Nanobody edits against a BlaI/MecI/CopY family regulator

The target is a BlaI/MecI/CopY family transcriptional regulator from a Gemmatimonadales bacterium, possibly a single domain of it: MNGLPEDVRTFLHQHVDSVEQLEVLLLLWRAPERGWTSEEVATAVYSHPSSVVRRLAMLLGQGLLREREPGCYQYAPRTADLHDTVTRLDHTYRERRVAVVTLIASKPIENVRAFSDAFRIRRKKEE

The starting binder is a 112-residue nanobody (VHH): EVQLVESGGGLVQAGGSLRLSCVASGIIDSDDGMAWYRQPPGNERDWVATIAGGYTNYADSVKGRFTVSRDNAKNTLYLQMNSLEPEDTATYYCWDIFNKIWGQGTLVTVSS

A model of the two together, with the target as the first chain:
């Protein structure tokens, strides 16, 4: 046992492919009544809108966000259990940042997925 | 320039099924998120379903009856609609989340 709560470990495995995705999720979680554009999120997490919009779309498909209107994203977990897990994830990340980042970075599937997402744009244009 | 064209709409009896298609033309990253929205007569456009990175999510009103899927080789997004109800009557639109582009819509009318 590496000291992370089991529900947080499972959530990270299933839903979080990169630190960027974690940062996007928690940004919206911290301001749950605000709607965000991909440009606003990208500015807040010091990233590019094209990378961020992919993270936002994933989180929509995972049932963690909703679009209030197209292109406007808001934290809206589909279940109370998801919300509880995200709340514990924020706490765990604040207290055990290195352990969380290490878990995200150490997964071979996660590294391939993050590379595949960035490479996907290049492959699509080349293919 | 990406363009989206929906098809498969029509008139169907309550309890029936329809399959909508949304075909993308031009260059698209098919692994980006896609969604279905619908606009009932006289109402605003409502979210129906999203598909992104192998994940799917549905509005409560359609969960268990509708299935979103995609065929990346054909640049096509599908919405399988089963157990249709008169309340499902709407113009259905596909939405490309990455490119921020709408299709022109396809009308579904469900008669009682």
């Amino acid at each position: 046992m590496n000291g992370l709560p089991e529900d947080v470990r499972t959530f990270l495995h299933q839903h979080v492919d990169s630190v960027e995705q974690l940062e996007v999720l928690l940004l919206l979680w911290r301001a749950p009544e605000r709607g965000w554009t991909s440009e606003e999120v990208a500015t807040a997490v010091y990233s590019h809108p094209s990378s961020v919009v992919r993270r936002l779309a994933m989180l929509l498909g995972q049932g963690l966000l909703r679009e209030r209107e197209p292109g406007c994203y808001q934290y809206a977990p589909r279940t109370a259990d998801l919300h509880d897990t995200v709340t514990r994830l924020d706490h765990t990340y604040r207290e055990r940042r290195v352990a969380v980042v290490t878990l995200i970075a150490s997964k071979p599937i996660e590294n391939v997925r993050a590379f595949s997402d960035a490479f996907r744009i290049r492959r699509k244009k080349e293919e | 320039e990406v363009q989206l064209v929906e098809s498969g709409g029509g008139l169907v009896q309550a309890g029936g099924s329809l399959r909508l298609s949304c075909v993308a033309s031009g260059i698209i990253d098919s692994d980006d998120g896609m969604a279905w929205y619908r606009q009932p007569p006289g109402n605003e456009r409502d979210w129906v379903a999203t598909i992104a990175g192998g994940y799917t999510n549905y509005a409560d009103s359609v969960k268990g009856r509708f299935t979103v899927s995609r065929d990346n080789a054909k640049n096509t997004l599908y919405l399988q609609m089963n157990s249709l109800e008169p309340e499902d009557t709407a113009t259905y639109y596909c939405w490309d989340i990455f490119n921020k582009i709408w299709g022109q819509g396809t009308l579904v009318t469900v008669s009682s």

The site centres on the target's helical stretch from Ser50 to Gln62. Around it lie Gln14, His15 and Glu39 in helices, Glu67 and Tyr73 in strands, and Pro70 and Arg78 in loops. Residues are numbered sequentially along each chain, without an antibody numbering scheme. All structures and binding outcomes here are computed rather than measured. Each round edits the running best, initially the starting binder, and is compared with it.

Round 1 changes Tyr55 to Pro in CDR2, and there is reason to expect much weaker binding. Tyr55 hydrogen-bonds to the backbone of target Gln14 and rests against Met58, Gly61 and Gln62. The variant has no reliable pose, plausibly because proline removes the broad ring and constrains the loop.

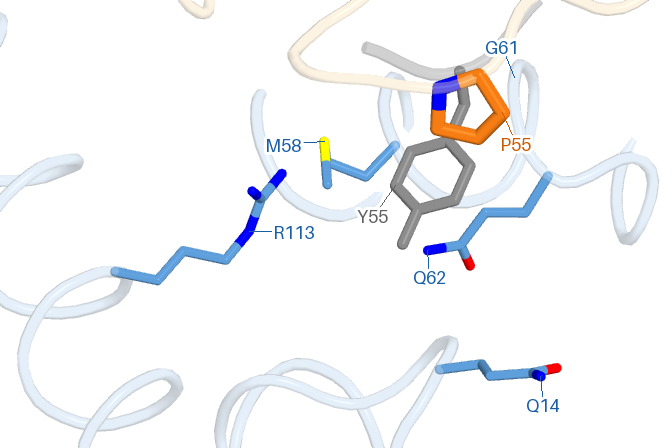
Tyr55 to Pro overlaid on the starting pose near target Gln14, Met58, Gly61 and Gln62, with the old side chain gray, the new one orange and target residues blue. These views use one predicted model apiece and draw its polar contacts as dashes; the text goes by what most predictions agree on, which may be fewer bonds.

Round 2 takes Asn57 to Ala, also in CDR2, and the binder is now predicted to bind far less readily. Asn57 hydrogen-bonds to the backbone of target Leu60 and sits against Gly61. Alanine's methyl cannot make such a bond, which may be why no dependable complex emerges.

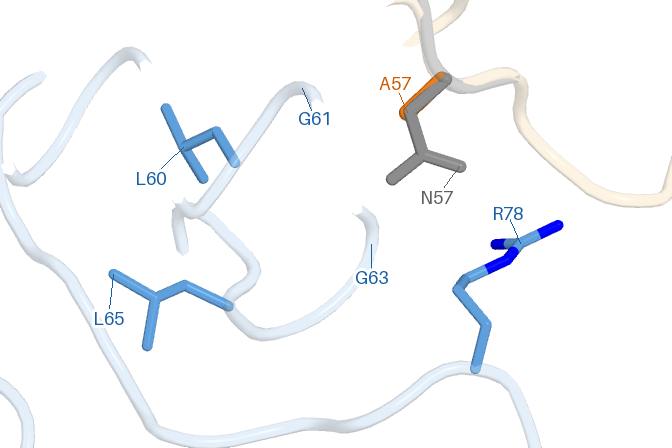
Asn57 to Ala overlaid on the starting pose near target Leu60 and Gly61.

Round 3 tries Asn57 to Ile: a much worse binder, by prediction. Isoleucine is close to asparagine in size but offers no polar group to the target's Leu60 backbone. The pose is again uncertain, suggesting that filling the space is not enough.

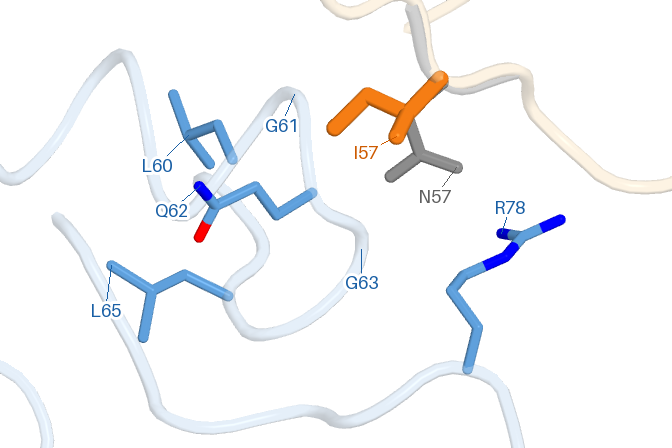
Asn57 to Ile overlaid on the starting pose near target Leu60, Gly61 and Gly63.

Round 4 pairs Asp29 to Gln in CDR1 with Tyr55 to His, which seems to hurt modelled binding badly. Glutamine lacks the charge for Asp29's salt bridge with target Arg54, and histidine offers Met58 a smaller, more polar ring. The variant cannot be placed with confidence, and either edit could be responsible.

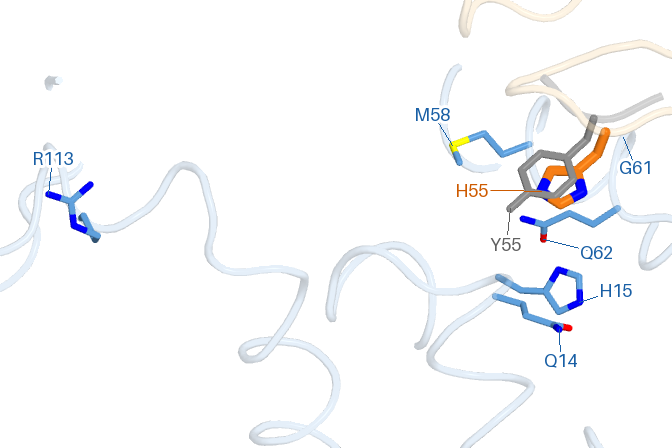
Tyr55 to His near target Gln14, His15, Met58 and Gln62.

In round 5, Asp31 to Leu in CDR1 reads as a large predicted loss for binding. Asp31 has no steady contact with the target and the variant has no trustworthy pose, so contacts do not explain the result. An effect on loop shape or overall charge is possible.

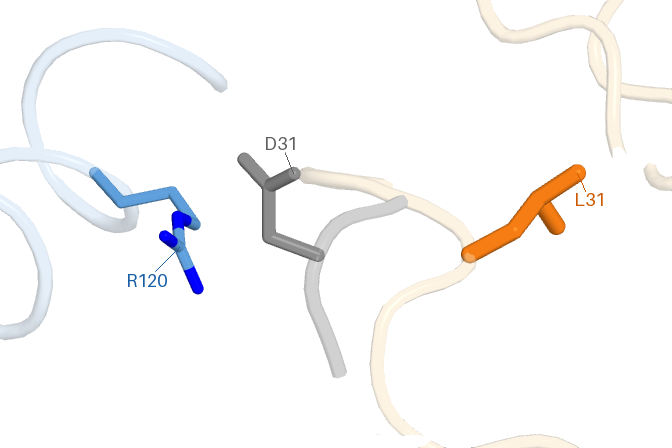
Asp31 to Leu overlaid on the starting pose near target Arg120.

Round 6 changes Gly33 to Leu in CDR1, which is expected to make binding much weaker. Gly33 only grazes target Ala57, and with leucine no clear pose is found. There may be too little room for a side chain so near the helix.

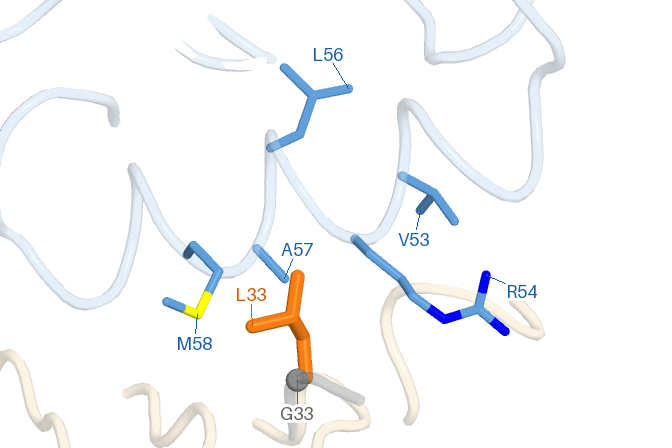
Gly33 to Leu overlaid on the starting pose near target Val53, Arg54 and Ala57.

Round 7 combines Ala52 to Val with Tyr55 to Asn in CDR2, and the binder is now modelled as binding far less readily. Ala52 lies against target Ala57 and Met58, where valine adds a branch, while asparagine strips the ring from position 55. The pose is unresolved, and the two effects cannot be separated.

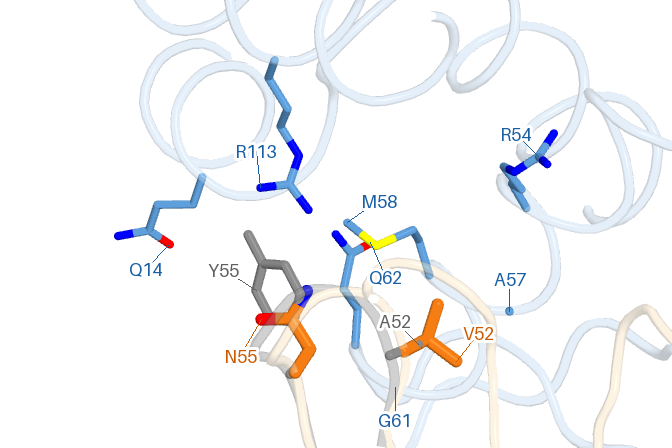
Ala52 to Val and Tyr55 to Asn overlaid on the starting pose near target Ala57, Met58 and Gln62.

Round 8 brings Phe98 to Leu and Asn99 to Arg in CDR3: a much better predicted binder. Phe98 lies across target Ser50, Val53 and Arg54, whereas leucine in this model rests on Val53 alone. Neither residue at 99 touches the target steadily. The contacts do not account for the gain, and neither edit can take sole credit. Both enter the running best.

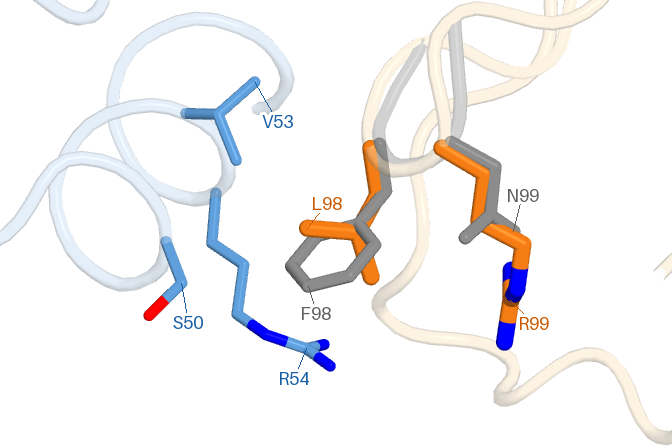
Phe98 to Leu and Asn99 to Arg near target Ser50, Val53 and Arg54.

Round 9 makes Gly53 to Tyr and Thr56 to Asn in CDR2, which together seem to hurt computed binding. Tyrosine leans on target Met58, which glycine only brushed, and binder Tyr55 picks up target His15. Position 56 still just grazes target Gly61. The added contact does not explain a loss, though replacing a flexible glycine might strain the loop.

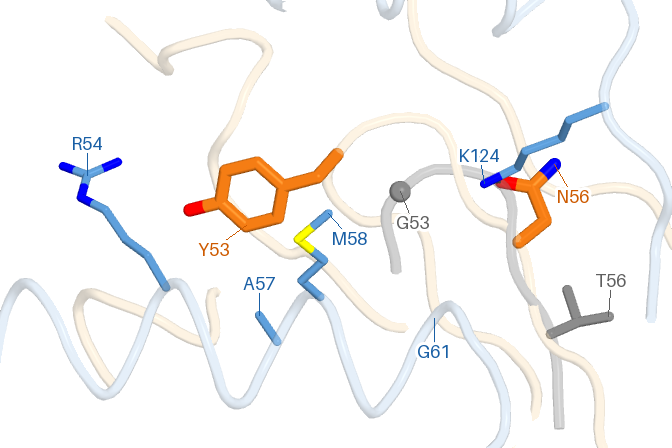
Gly53 to Tyr and Thr56 to Asn near target Met58 and Gly61.

In round 10, Tyr55 to Trp comes out as a predicted gain for binding. Tryptophan gives up the hydrogen bond to target Gln14, keeps Met58, Gly61 and Gln62, and adds His15. Given the results with proline, histidine and asparagine, broad aromatic cover appears to matter more here than that bond. Trp55 joins the running best.

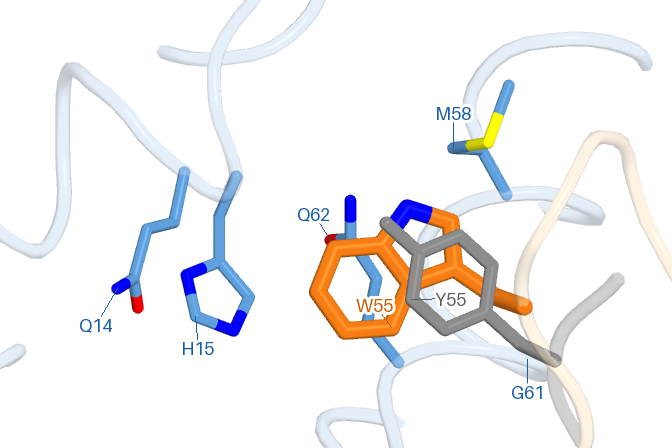
Tyr55 to Trp near target Gln14, His15, Met58, Gly61 and Gln62.

Round 11 changes Asp32 to Phe in CDR1, and much weaker binding is to be expected. Asp32 forms a salt bridge with target Arg54, which phenylalanine hardly reaches. Binder Asp29 takes up a salt bridge with that arginine, but apparently cannot stand in for an acid at 32.

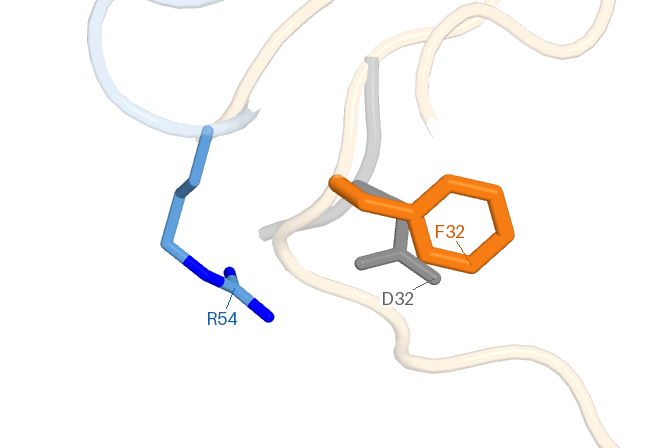
Asp32 to Phe near target Arg54.

Round 12 takes Ala52 to Arg, and the binder is now predicted to bind far less readily. Alanine fits against target Ala57, while the variant finds no convincing pose. A long, positive side chain probably suits neither this nonpolar spot nor the target's nearby Arg54.

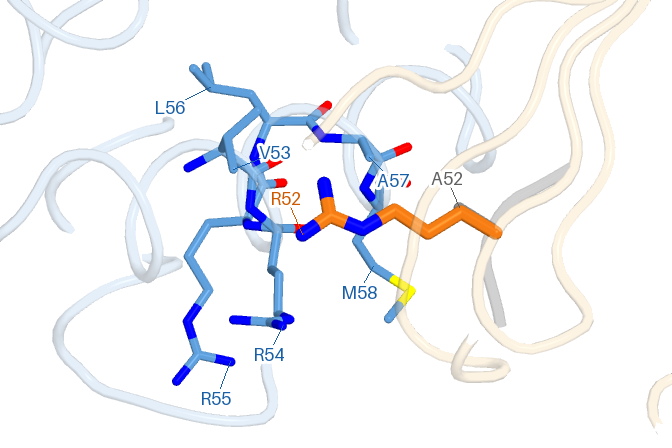
Ala52 to Arg overlaid on the running best's pose near target Arg54, Ala57 and Met58.

Round 13 tries Ile97 to Thr in CDR3: a worse binder in the model. Isoleucine packs against target Ala57, whereas threonine only skims Val53, Ala57 and Tyr73. Binder Thr50 gains contact with target Leu60, but the smaller, more polar residue at 97 likely leaves a hydrophobic patch underfilled.

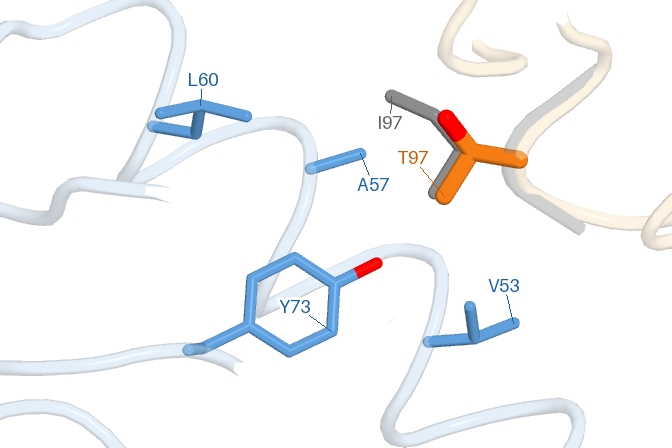
Ile97 to Thr near target Val53, Ala57, Leu60 and Tyr73.

Round 14 pairs Ala52 to Tyr with Leu98 to Val, which seems to hurt predicted binding. Tyrosine extends from target Ala57 to Arg54 and Met58. Leu98, which in the running best meets target Ser50 and Val53, gives way to a valine on Val53 and Arg54. Binder Thr50 also gains target Leu60, and Trp55 gains Gln14. A ring can evidently be accommodated at 52, but the contacts do not show which edit is costly.

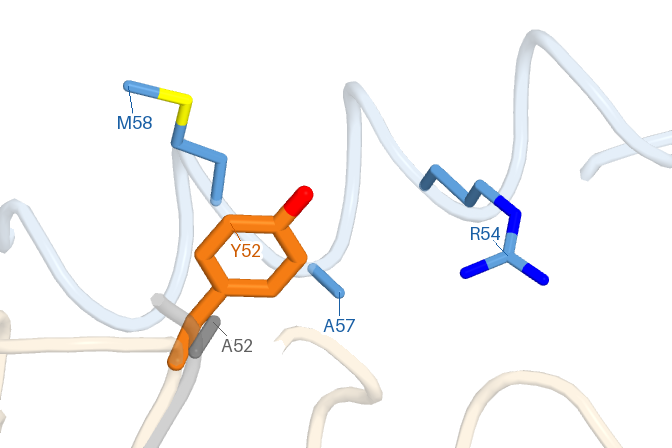
Ala52 to Tyr near target Arg54, Ala57 and Met58.

In round 15, Asn57 to Arg amounts to a large computed loss for binding, and no credible pose results. Arginine can donate hydrogen bonds, but is probably too long to reproduce the one to the target's Leu60 backbone. Together with alanine and isoleucine, this points to a need for a short polar side chain.

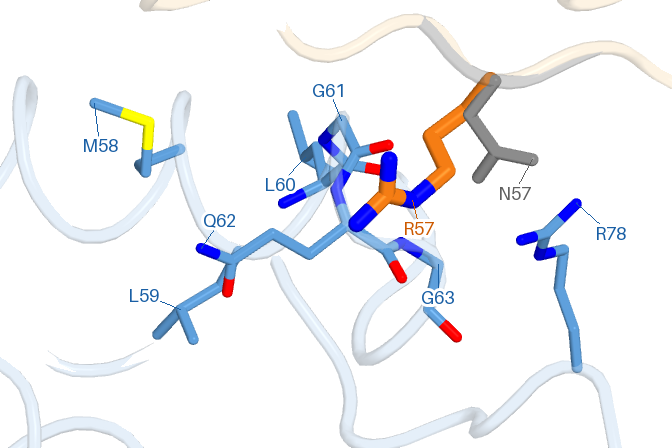
Asn57 to Arg overlaid on the running best's pose near target Leu60, Gly61 and Arg78.

Round 16 changes Ile97 to Leu, and there is reason to expect stronger binding. Leucine keeps target Ala57 and adds Tyr73. It is hydrophobic, unlike threonine, and branches farther from the backbone than isoleucine, which may let it reach the target's ring. Leu97 is carried forward.

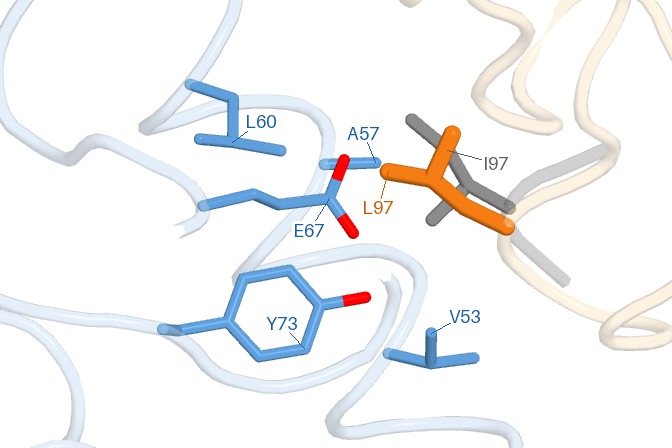
Ile97 to Leu near target Val53, Ala57 and Tyr73.

Round 17 takes Leu98 to Tyr, and the binder is predicted to bind about as before. Tyrosine keeps target Ser50 and Val53 and adds Arg54, much like the original phenylalanine. The position seems to accept either leucine or a ring, so ring removal alone may not explain round 8. Leu98 stays.

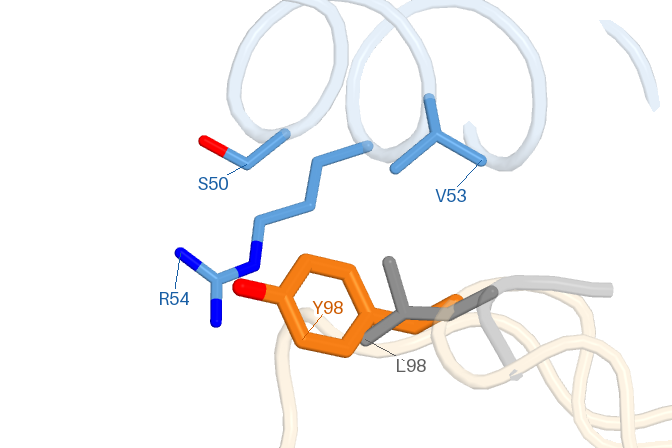
Leu98 to Tyr near target Ser50, Val53 and Arg54.

The best design overall carries Tyr55 to Trp, Ile97 to Leu, Phe98 to Leu and Asn99 to Arg. It has a confidently modelled interface and is predicted to bind far better than the start: EVQLVESGGGLVQAGGSLRLSCVASGIIDSDDGMAWYRQPPGNERDWVATIAGGWTNYADSVKGRFTVSRDNAKNTLYLQMNSLEPEDTATYYCWDLLRKIWGQGTLVTVSS

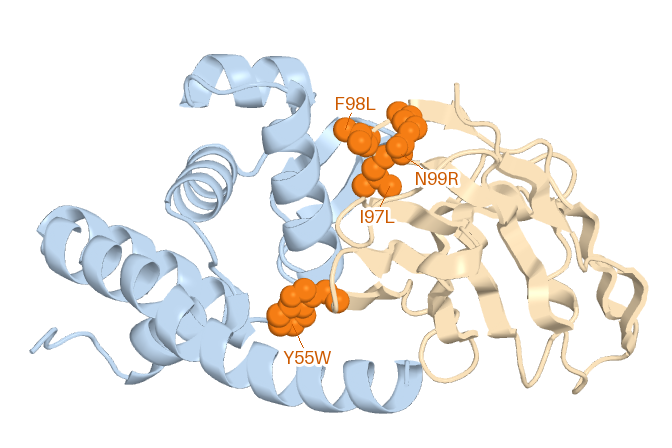
The final complex, with the target pale blue, the binder pale orange and side chains that differ from the start as orange spheres.

Against this target, the predictions favor a large aromatic at binder position 55 over target His15, Met58, Gly61 and Gln62, asparagine at 57 for the target's Leu60 backbone, and an acid at 32 facing target Arg54. In CDR3 they favor leucine at 97 against target Ala57 and Tyr73, and leucine or tyrosine at 98 over target Ser50 and Val53. Arg99 belongs to the favored design, although its own contribution is unknown.

Other binder contacts persist but are never edited. Tyr37 and Trp95 hydrogen-bond to target Glu67 and, with Trp102, rest on target Pro70. Asp60 and the backbone of Tyr58 hold target Arg78, and Lys100 pairs with target Glu39.

The predictions argue against proline at 55, nonpolar or long side chains at 57, threonine at 97, arginine at 52, bulk at 33 and hydrophobic replacements for Asp31 or Asp32. Paired edits also suggest, less firmly, keeping Ala52 and Gly53 and avoiding smaller polar residues at 55. Extra contact with the target is not in itself a sign of better predicted binding.